The target is a DUF2132 domain-containing protein from Pseudomonadota.

Target sequence: MSAPQPKNPTHGVTLEQMLNQLVGHYGWPELGRRIQIRCFNHDPSVKSSLAFLRRTPWARQQVEDLFVALKTRPQTPAGSGVDSRPRLFAKKSS

Starting nanobody, numbered sequentially along the chain: EVQLVESGGGLVQAGGSLRLSCAASGSISSKNYMGWYRQAPGKQRVVVASINYAGRTYYSNSVKGRFTISRDNAKNTVYLQMNSLKPEDTAVYYCWLYLYDSPEYWGQGTQVTVSS

Folding the sequences together gives this model.
Amino acid sequence: MSAPQPKNPTHGVTLEQMLNQLVGHYGWPELGRRIQIRCFNHDPSVKSSLAFLRRTPWARQQVEDLFVALKTRPQTPAGSGVDSRPRLFAKKSS
Amino acid sequence: EVQLVESGGGLVQAGGSLRLSCAASGSISSKNYMGWYRQAPGKQRVVVASINYAGRTYYSNSVKGRFTISRDNAKNTVYLQMNSLKPEDTAVYYCWLYLYDSPEYWGQGTQVTVSS
């Protein structure tokens, strides 16, 4: 019985996969600035962060939301409000 | 250094409403999460709702649609409006402040009792 249409990019994606992609894209320092939790800022690792996120639903929601934002918007470097940056729609890929 | 002052608990009939408030005293970073956990008899303390400084909310599935969290950043105060209360909402509700660079702070807890 298959039914649900994928309505967001987290469908079928594990928390570990989301975290790995976020770490790969942002790096730990930038990720810790965007989601201000201790495990991203003190001795960060995927393993220790996963342990915290699995038991901490409010933090897990922050990770899921950032992952959705990454997958649904153009890649814009974090920075000031300078308007000269390109704003390109990134193709959604599988 | 930070003190959390809670108010608003009590006894209410099923279907009723209560509003909890919690003010953080002292100087705190704007990089914070505030919210509410609850502990029912014989259960672990679990998150009910949280809100970060920018206003981004989280609700547990058991309260979504019935509870609303909000905050007043000028007063460092968080509010929980609890509507359509059920007996299973009976618990001690703890105000909670999370700071990524220091220990968490907890209120003393306030009893919410929902009678049928």
């Amino acid at each position: 019985m298959s039914a649900p249409q994928p309505k967001n990019p987290t469908h079928g994606v594990t928390l570990e996969q989301m975290l790995n992609q976020l770490v790969g894209h942002y790096g730990w320092p930038e990720l810790g600035r965007r989601i201000q939790i201790r495990c991203f800022n003190h001795d960060p690792s995927v393993k220790s962060s996963l342990a915290f996120l699995r038991r901490t639903p409010w933090a897990r929601q922050q990770v899921e939301d950032l992952f959705v934002a990454l997958k649904t918007r153009p890649q814009t470097p974090a920075g000031s409000g300078v308007d000269s940056r390109p704003r390109l729609f990134a193709k959604k890929s599988s | 250094e930070v003190q959390l002052v809670e108010s608003g608990g009590g006894l209410v009939q099923a279907g009723g409403s209560l509003r909890l408030s919690c003010a953080a005293s002292g100087s705190i970073s704007s990089k914070n999460y505030m919210g509410w956990y609850r502990q029912a008899p014989g259960k672990q303390r679990v998150v009910v709702a949280s809100i970060n400084y920018a206003g981004r909310t989280y609700y547990s599935n058991s309260v979504k649609g019935r509870f609303t969290i909000s905050r007043d950043n000028a007063k460092n105060t968080v509010y929980l409006q609890m509507n359509s209360l059920k007996p299973e909402d009976t618990a001690v509700y703890y105000c909670w402040l999370y700071l990524y660079d220091s220990p968490e702070y907890w209120g003393q807890g306030t009893q919410v009792t929902v009678s049928s």

All structures and binding effects described here are computed, not measured.

## Step 1: Y33R

Compared with the starting design, our first reference, the binder carrying Y33R shows a predicted loss of affinity. Tyr33 in CDR1 packs against the target's Gln36, Ile37, Trp58 and Gln62. Arginine keeps only Trp58, probably because a flexible, charged chain cannot cover the same surface as a ring.

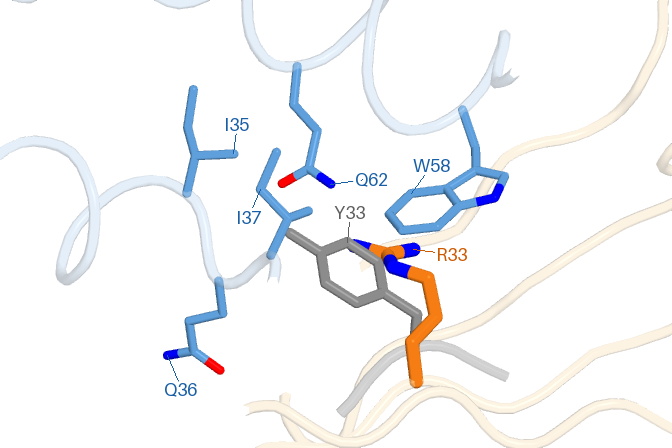
Y33R near target Ile35, Gln36, Ile37, Trp58 and Gln62, with the old side chain gray, the new one orange and target residues blue. Only one of the repeated predictions is pictured each time, with dashes for its possible hydrogen bonds; the discussion ignores those that don't recur across predictions.

## Step 2: L99F

The L99F variant loses much of its predicted affinity. Leu99 in CDR3 hydrogen-bonds through its backbone to target Arg38, and with phenylalanine no reliable binding arrangement emerges. Phenylalanine could offer the same backbone bond, so the contacts leave the loss unexplained.

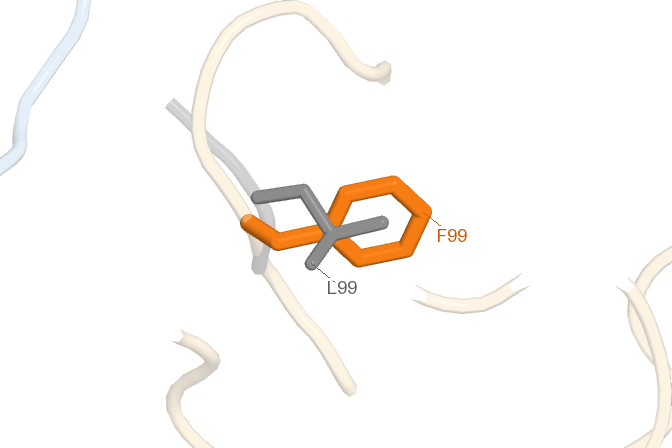
L99F, with no target residue close enough to draw.

## Step 3: Y98D

According to the prediction, the Y98D variant binds far worse than the reference. Tyr98 in CDR3 lies against the target's Ile37, Arg38 and Trp58 and hydrogen-bonds to the Arg38 backbone. Aspartate yields no dependable complex, plausibly because it lacks tyrosine's reach and nonpolar face.

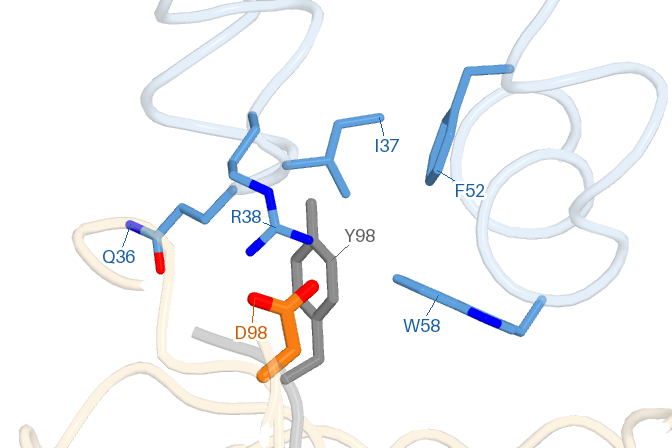
Y98D laid onto the earlier pose, near target Ile37, Arg38 and Trp58.

## Step 4: Y58W

Relative to the reference, the binder carrying Y58W shows a large drop in computed affinity. Its Tyr58, in CDR2, rests on the target's Pro57, Trp58 and Gln61. Tryptophan touches the same residues, so the contacts do not reveal the cause.

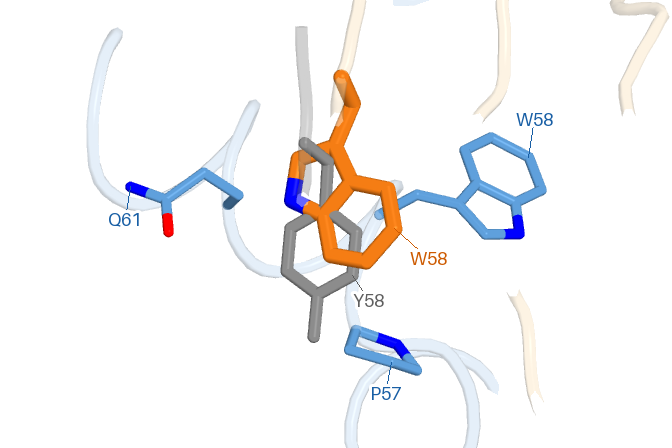
Y58W beside target Pro57, Trp58 and Gln61.

## Step 5: L99P

The L99P variant loses predicted affinity. Proline, which has no backbone NH, makes no lasting target contact. The binder's Tyr98 and Ser102 also lose contacts with target Arg38, and its Val47 with target Trp58. Since phenylalanine also lost ground here, leucine may help to shape the loop.

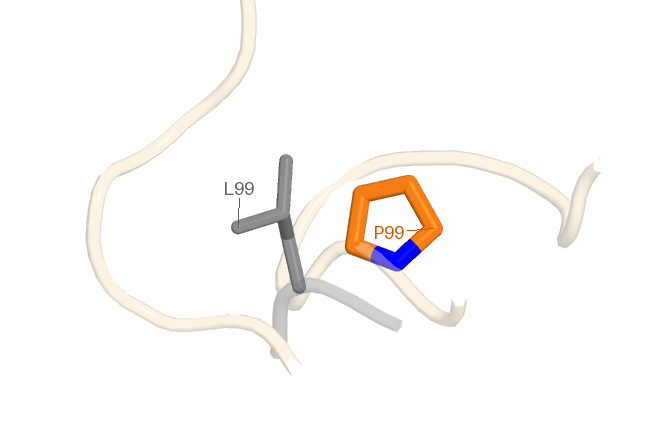
L99P, with no target residue near enough to show.

## Step 6: E104Y

The E104Y variant is predicted to bind worse than the reference. Glu104 in CDR3 only grazes target Arg38, whereas tyrosine packs against and hydrogen-bonds to target Trp58. However, the binder's framework Tyr37 loses its own hydrogen bond to Trp58, and its Tyr98 and Leu99 lose contacts with Arg38. The new interactions apparently cost more than they add.

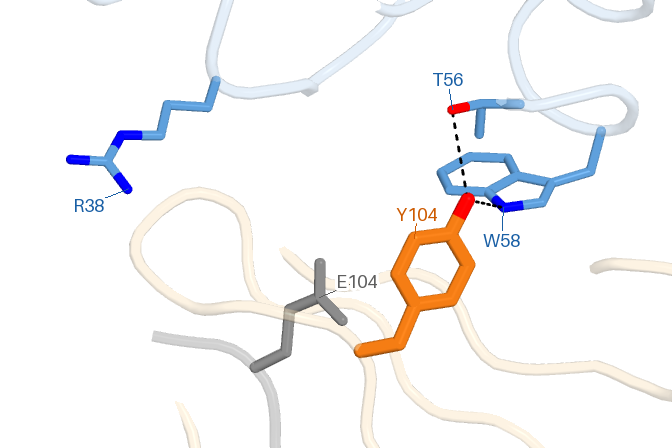
E104Y with target Arg38, Thr56 and Trp58.

## Step 7: Y98F

Against the reference, the binder carrying Y98F shows a steep loss of predicted affinity, and its placement on the target becomes uncertain. The edit removes only the hydroxyl, which suggests that Tyr98's hydrogen bond to the backbone of target Arg38 is central.

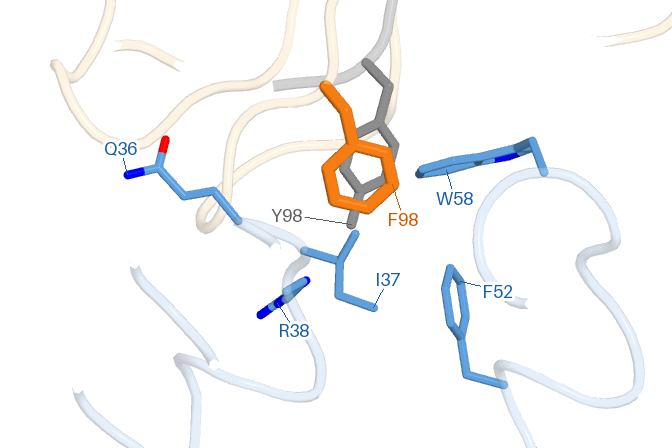
Y98F near target Ile37, Arg38 and Trp58.

## Step 8: S50L

The S50L variant loses a great deal of modelled affinity. Ser50 in CDR2 just brushes target Trp58, and leucine gives no trustworthy bound structure. A light contact need not mean spare room: the larger side chain may crowd the interface.

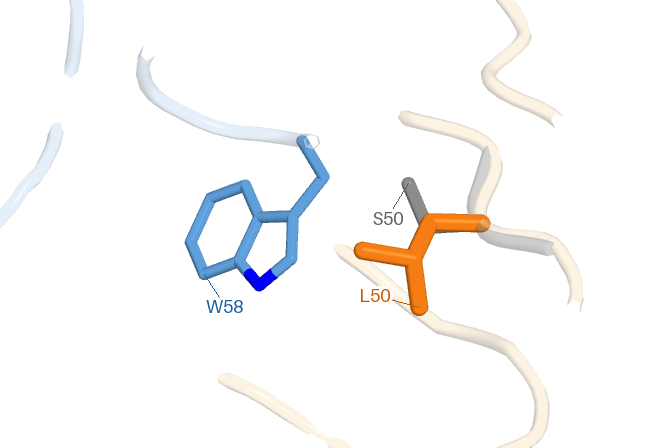
S50L laid onto the earlier pose, beside target Trp58.

## Step 9: Y100W

According to the prediction, the Y100W variant binds better than the reference. Tyr100 in CDR3 packs against the target's Ile37 and Asn41. Tryptophan keeps both, extends to Gln36 and Arg38, and adds a backbone hydrogen bond to Arg38. The broader ring seems to cover this patch more fully, although the binder's Tyr98 stops packing on Arg38. This variant becomes the reference.

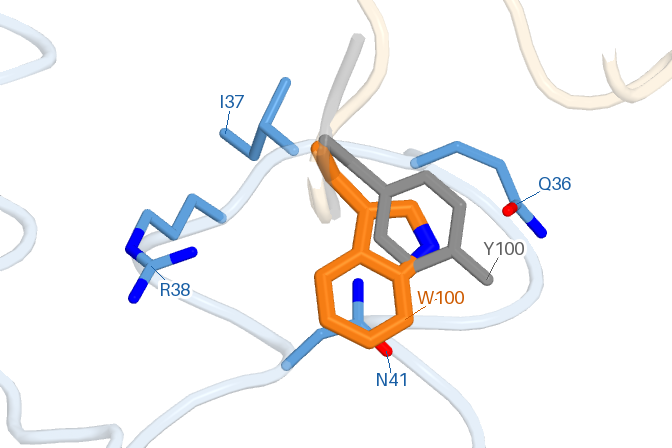
Y100W with target Gln36, Ile37, Arg38 and Asn41.

## Step 10: Y58R

Compared with the new reference, the binder carrying Y58R shows a large predicted loss of affinity. Arginine abandons the target's Pro57, Trp58 and Gln61 for a salt bridge with Asp65, and the binder shifts. New contacts appear, including a salt bridge from binder Asp101 to target Arg38, but the binder's Lys31, Tyr33 and Tyr37 lose contacts with the target's Gln36, Ile37 and Trp58, respectively. Taken with Y58W, this suggests the site needs tyrosine's particular shape.

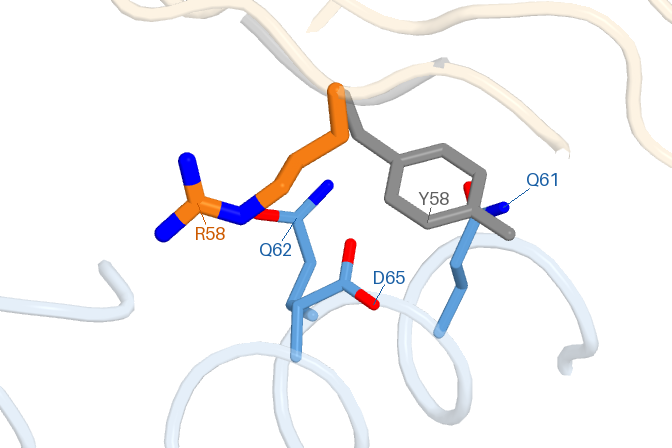
Y58R near target Gln61, Gln62 and Asp65, with the old binder laid onto the new pose.

## Step 11: S50L

The S50L variant, now carrying Trp100, again loses much of its predicted affinity. Serine's slight touch on target Trp58 gives way to an unresolved binding arrangement, so the CDR3 edit does not appear to make room for leucine.

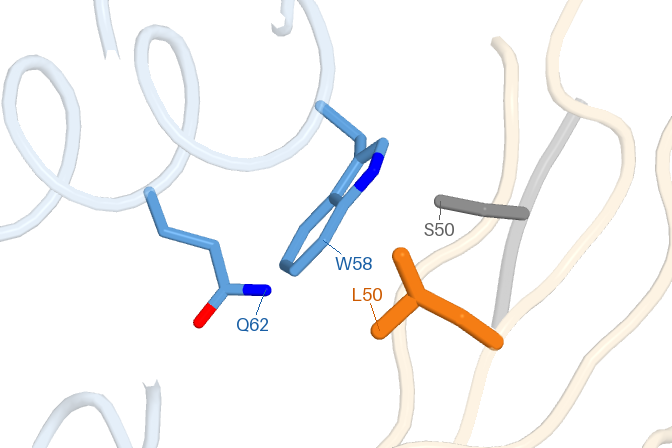
S50L beside target Trp58 and Gln62.

## Step 12: R56Y

The R56Y variant is predicted to bind better than the reference. Arg56 in CDR2 packs on target Gln62 and forms a salt bridge with Asp65. Tyrosine packs along the target's Gln61, Gln62 and Asp65, and hydrogen-bonds to Asp65 and to the backbone of both glutamines. This wider fit to the helix probably outweighs losing the salt bridge and a hydrogen bond from binder Tyr33 to the target's Gln36 backbone. The reference now carries Y100W and R56Y.

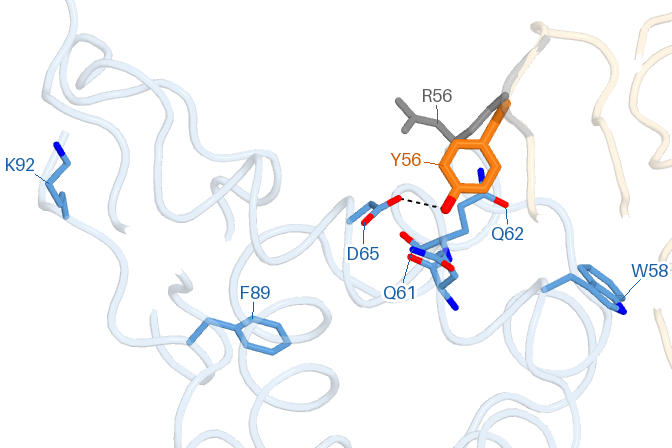
R56Y near target Trp58, Gln61, Gln62 and Asp65.

## Step 13: W96L

Relative to the reference, the binder carrying W96L shows a sharp fall in computed affinity. Trp96 in CDR3 packs against target Trp58, which leucine scarcely reaches. The binder's Tyr37 and Tyr98 gain some packing, while its Tyr33 and Trp100 lose some. The large ring is probably needed to enclose Trp58.

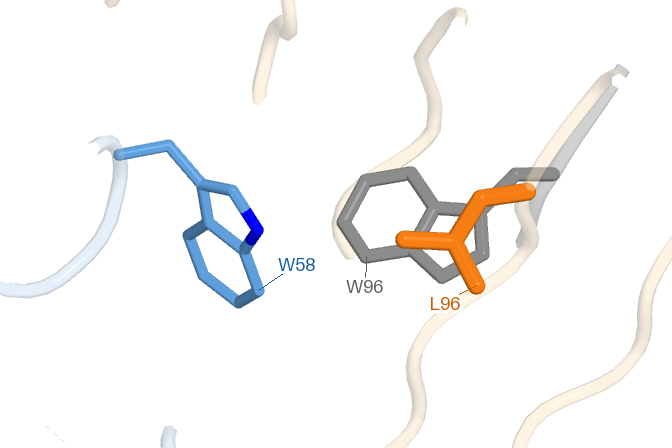
W96L beside target Trp58.

## Step 14: Y98S

The Y98S variant loses much of its predicted affinity and has no well-defined bound position. Serine has a hydroxyl, but is presumably too short to carry it to the target's Arg38 backbone or to pack against Ile37 and Trp58.

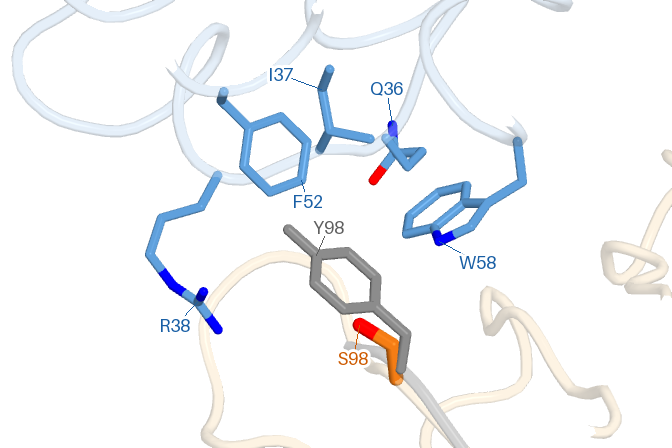
Y98S laid onto the earlier pose, near target Ile37, Arg38 and Trp58.

## Step 15: Y98W

According to the prediction, the Y98W variant binds far worse than the reference, with no convincing complex. Tryptophan is aromatic and can donate a hydrogen bond, but with a different geometry. The edits here together suggest that the target's Ile37, Trp58 and Arg38 backbone call for both tyrosine's ring and its precisely placed hydroxyl.

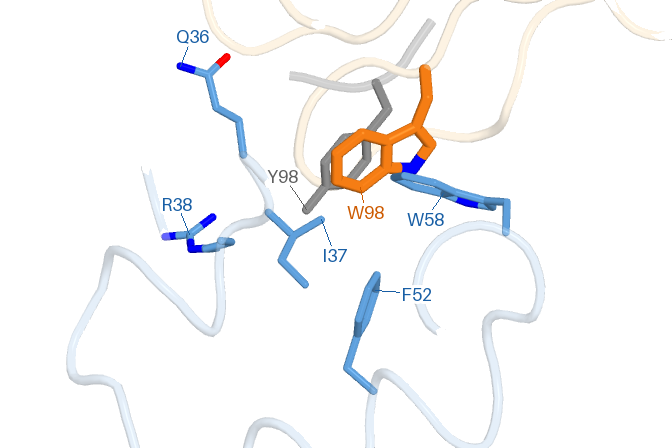
Y98W near target Ile37, Arg38 and Trp58.

## Step 16: Y33M

Against the reference, the binder carrying Y33M shows a large loss of modelled affinity. Tyr33 now hydrogen-bonds to target Gln62 as well as packing on it and on Gln36, Ile37 and Trp58. Methionine leaves the binder's placement in doubt. Like arginine, it is flexible and probably cannot replace the flat ring.

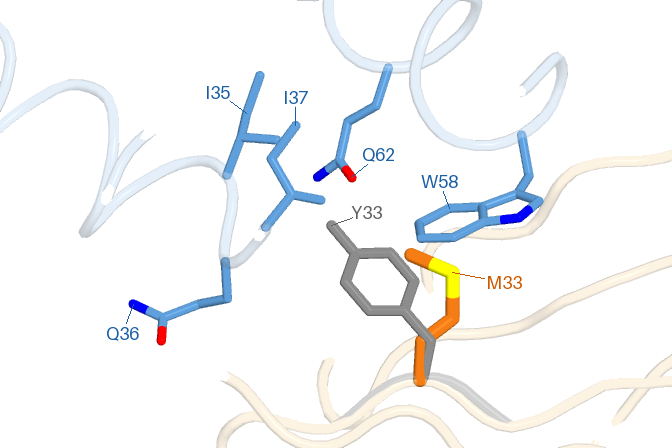
Y33M laid onto the earlier pose, near target Gln36, Ile37, Trp58 and Gln62.

## Step 17: Y56A

The Y56A variant loses predicted affinity. Alanine gives up the packing and hydrogen bonds along the target's Gln61, Gln62 and Asp65, keeping only a faint touch on Gln62. Binder Tyr33 regains its bond to the target's Gln36 backbone, but this seems insufficient. Tyrosine's benefit therefore appears to come from its own contacts, beyond the removal of arginine.

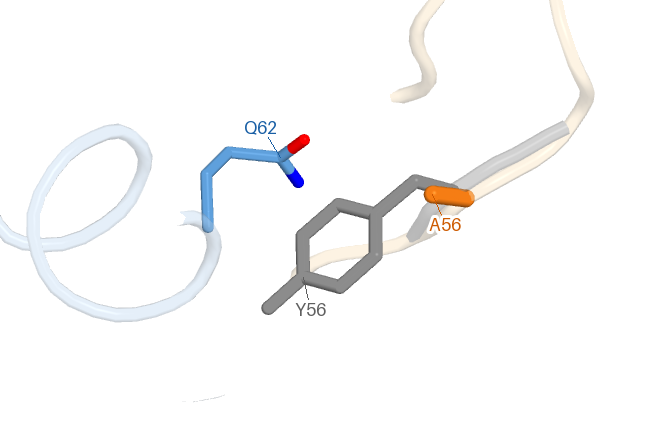
Y56A beside target Gln62, with the old binder laid onto the new pose.

## Step 18: Y58R

The Y58R variant is again predicted to bind far worse than the reference. Even with Arg56 gone, the new arginine pairs with target Asp65 and the binder shifts. Despite some fresh contacts, binder Tyr33 loses packing on target Ile37 and its bond to Gln62, and binder Tyr37 loses its bond to target Trp58. The salt bridge seems a poor exchange for tyrosine's packing.

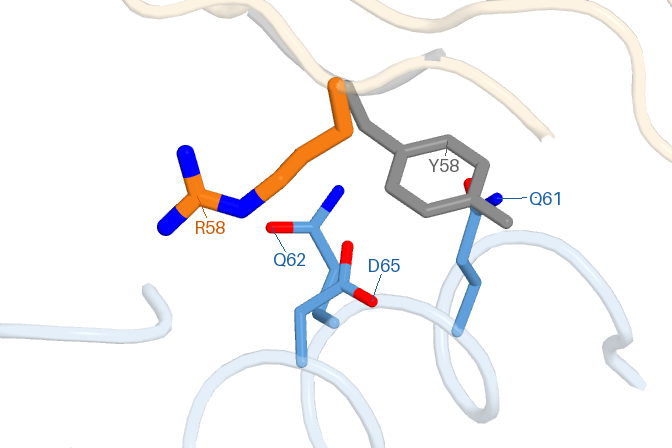
Y58R near target Gln61, Gln62 and Asp65, with the old binder laid onto the new pose.

## What the target wants

The best design carries Y100W and R56Y. It is predicted to bind far better than the starting nanobody, with a confidently modelled interface.

Final sequence: EVQLVESGGGLVQAGGSLRLSCAASGSISSKNYMGWYRQAPGKQRVVVASINYAGYTYYSNSVKGRFTISRDNAKNTVYLQMNSLKPEDTAVYYCWLYLWDSPEYWGQGTQVTVSS

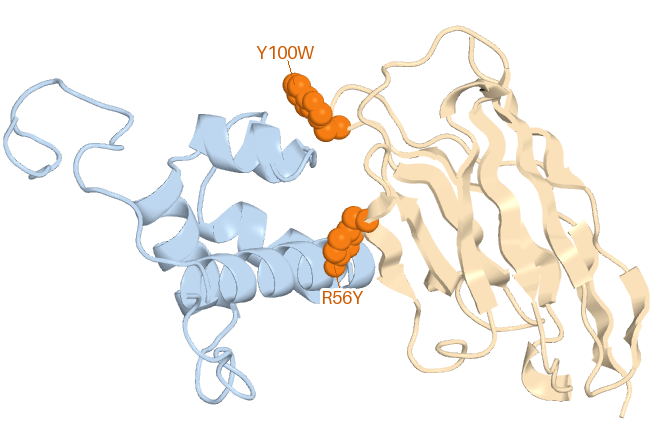
The final complex, with the target pale blue, the binder pale orange and the changed side chains as orange spheres.

The predictions favor an aromatic enclosure around the target's Trp58, built from binder Tyr33, Tyr58, Trp96 and Tyr98 and supported by framework Tyr37 and Val47. On one side, the target's Gln36, Ile37, Arg38 and Asn41 suit a broad tryptophan at binder position 100, with Tyr98 bonding to the Arg38 backbone. On the other, the helix bearing Gln61, Gln62 and Asp65 suits a tyrosine at binder position 56 that both packs and hydrogen-bonds.

The predictions also favor keeping a small serine at binder position 50, leucine at 99 and glutamate at 104. They argue against shrinking Trp96, replacing Tyr33 with a flexible chain, swapping Tyr58 or Tyr98 even for another aromatic residue, and trading established ring packing for a salt bridge to target Asp65.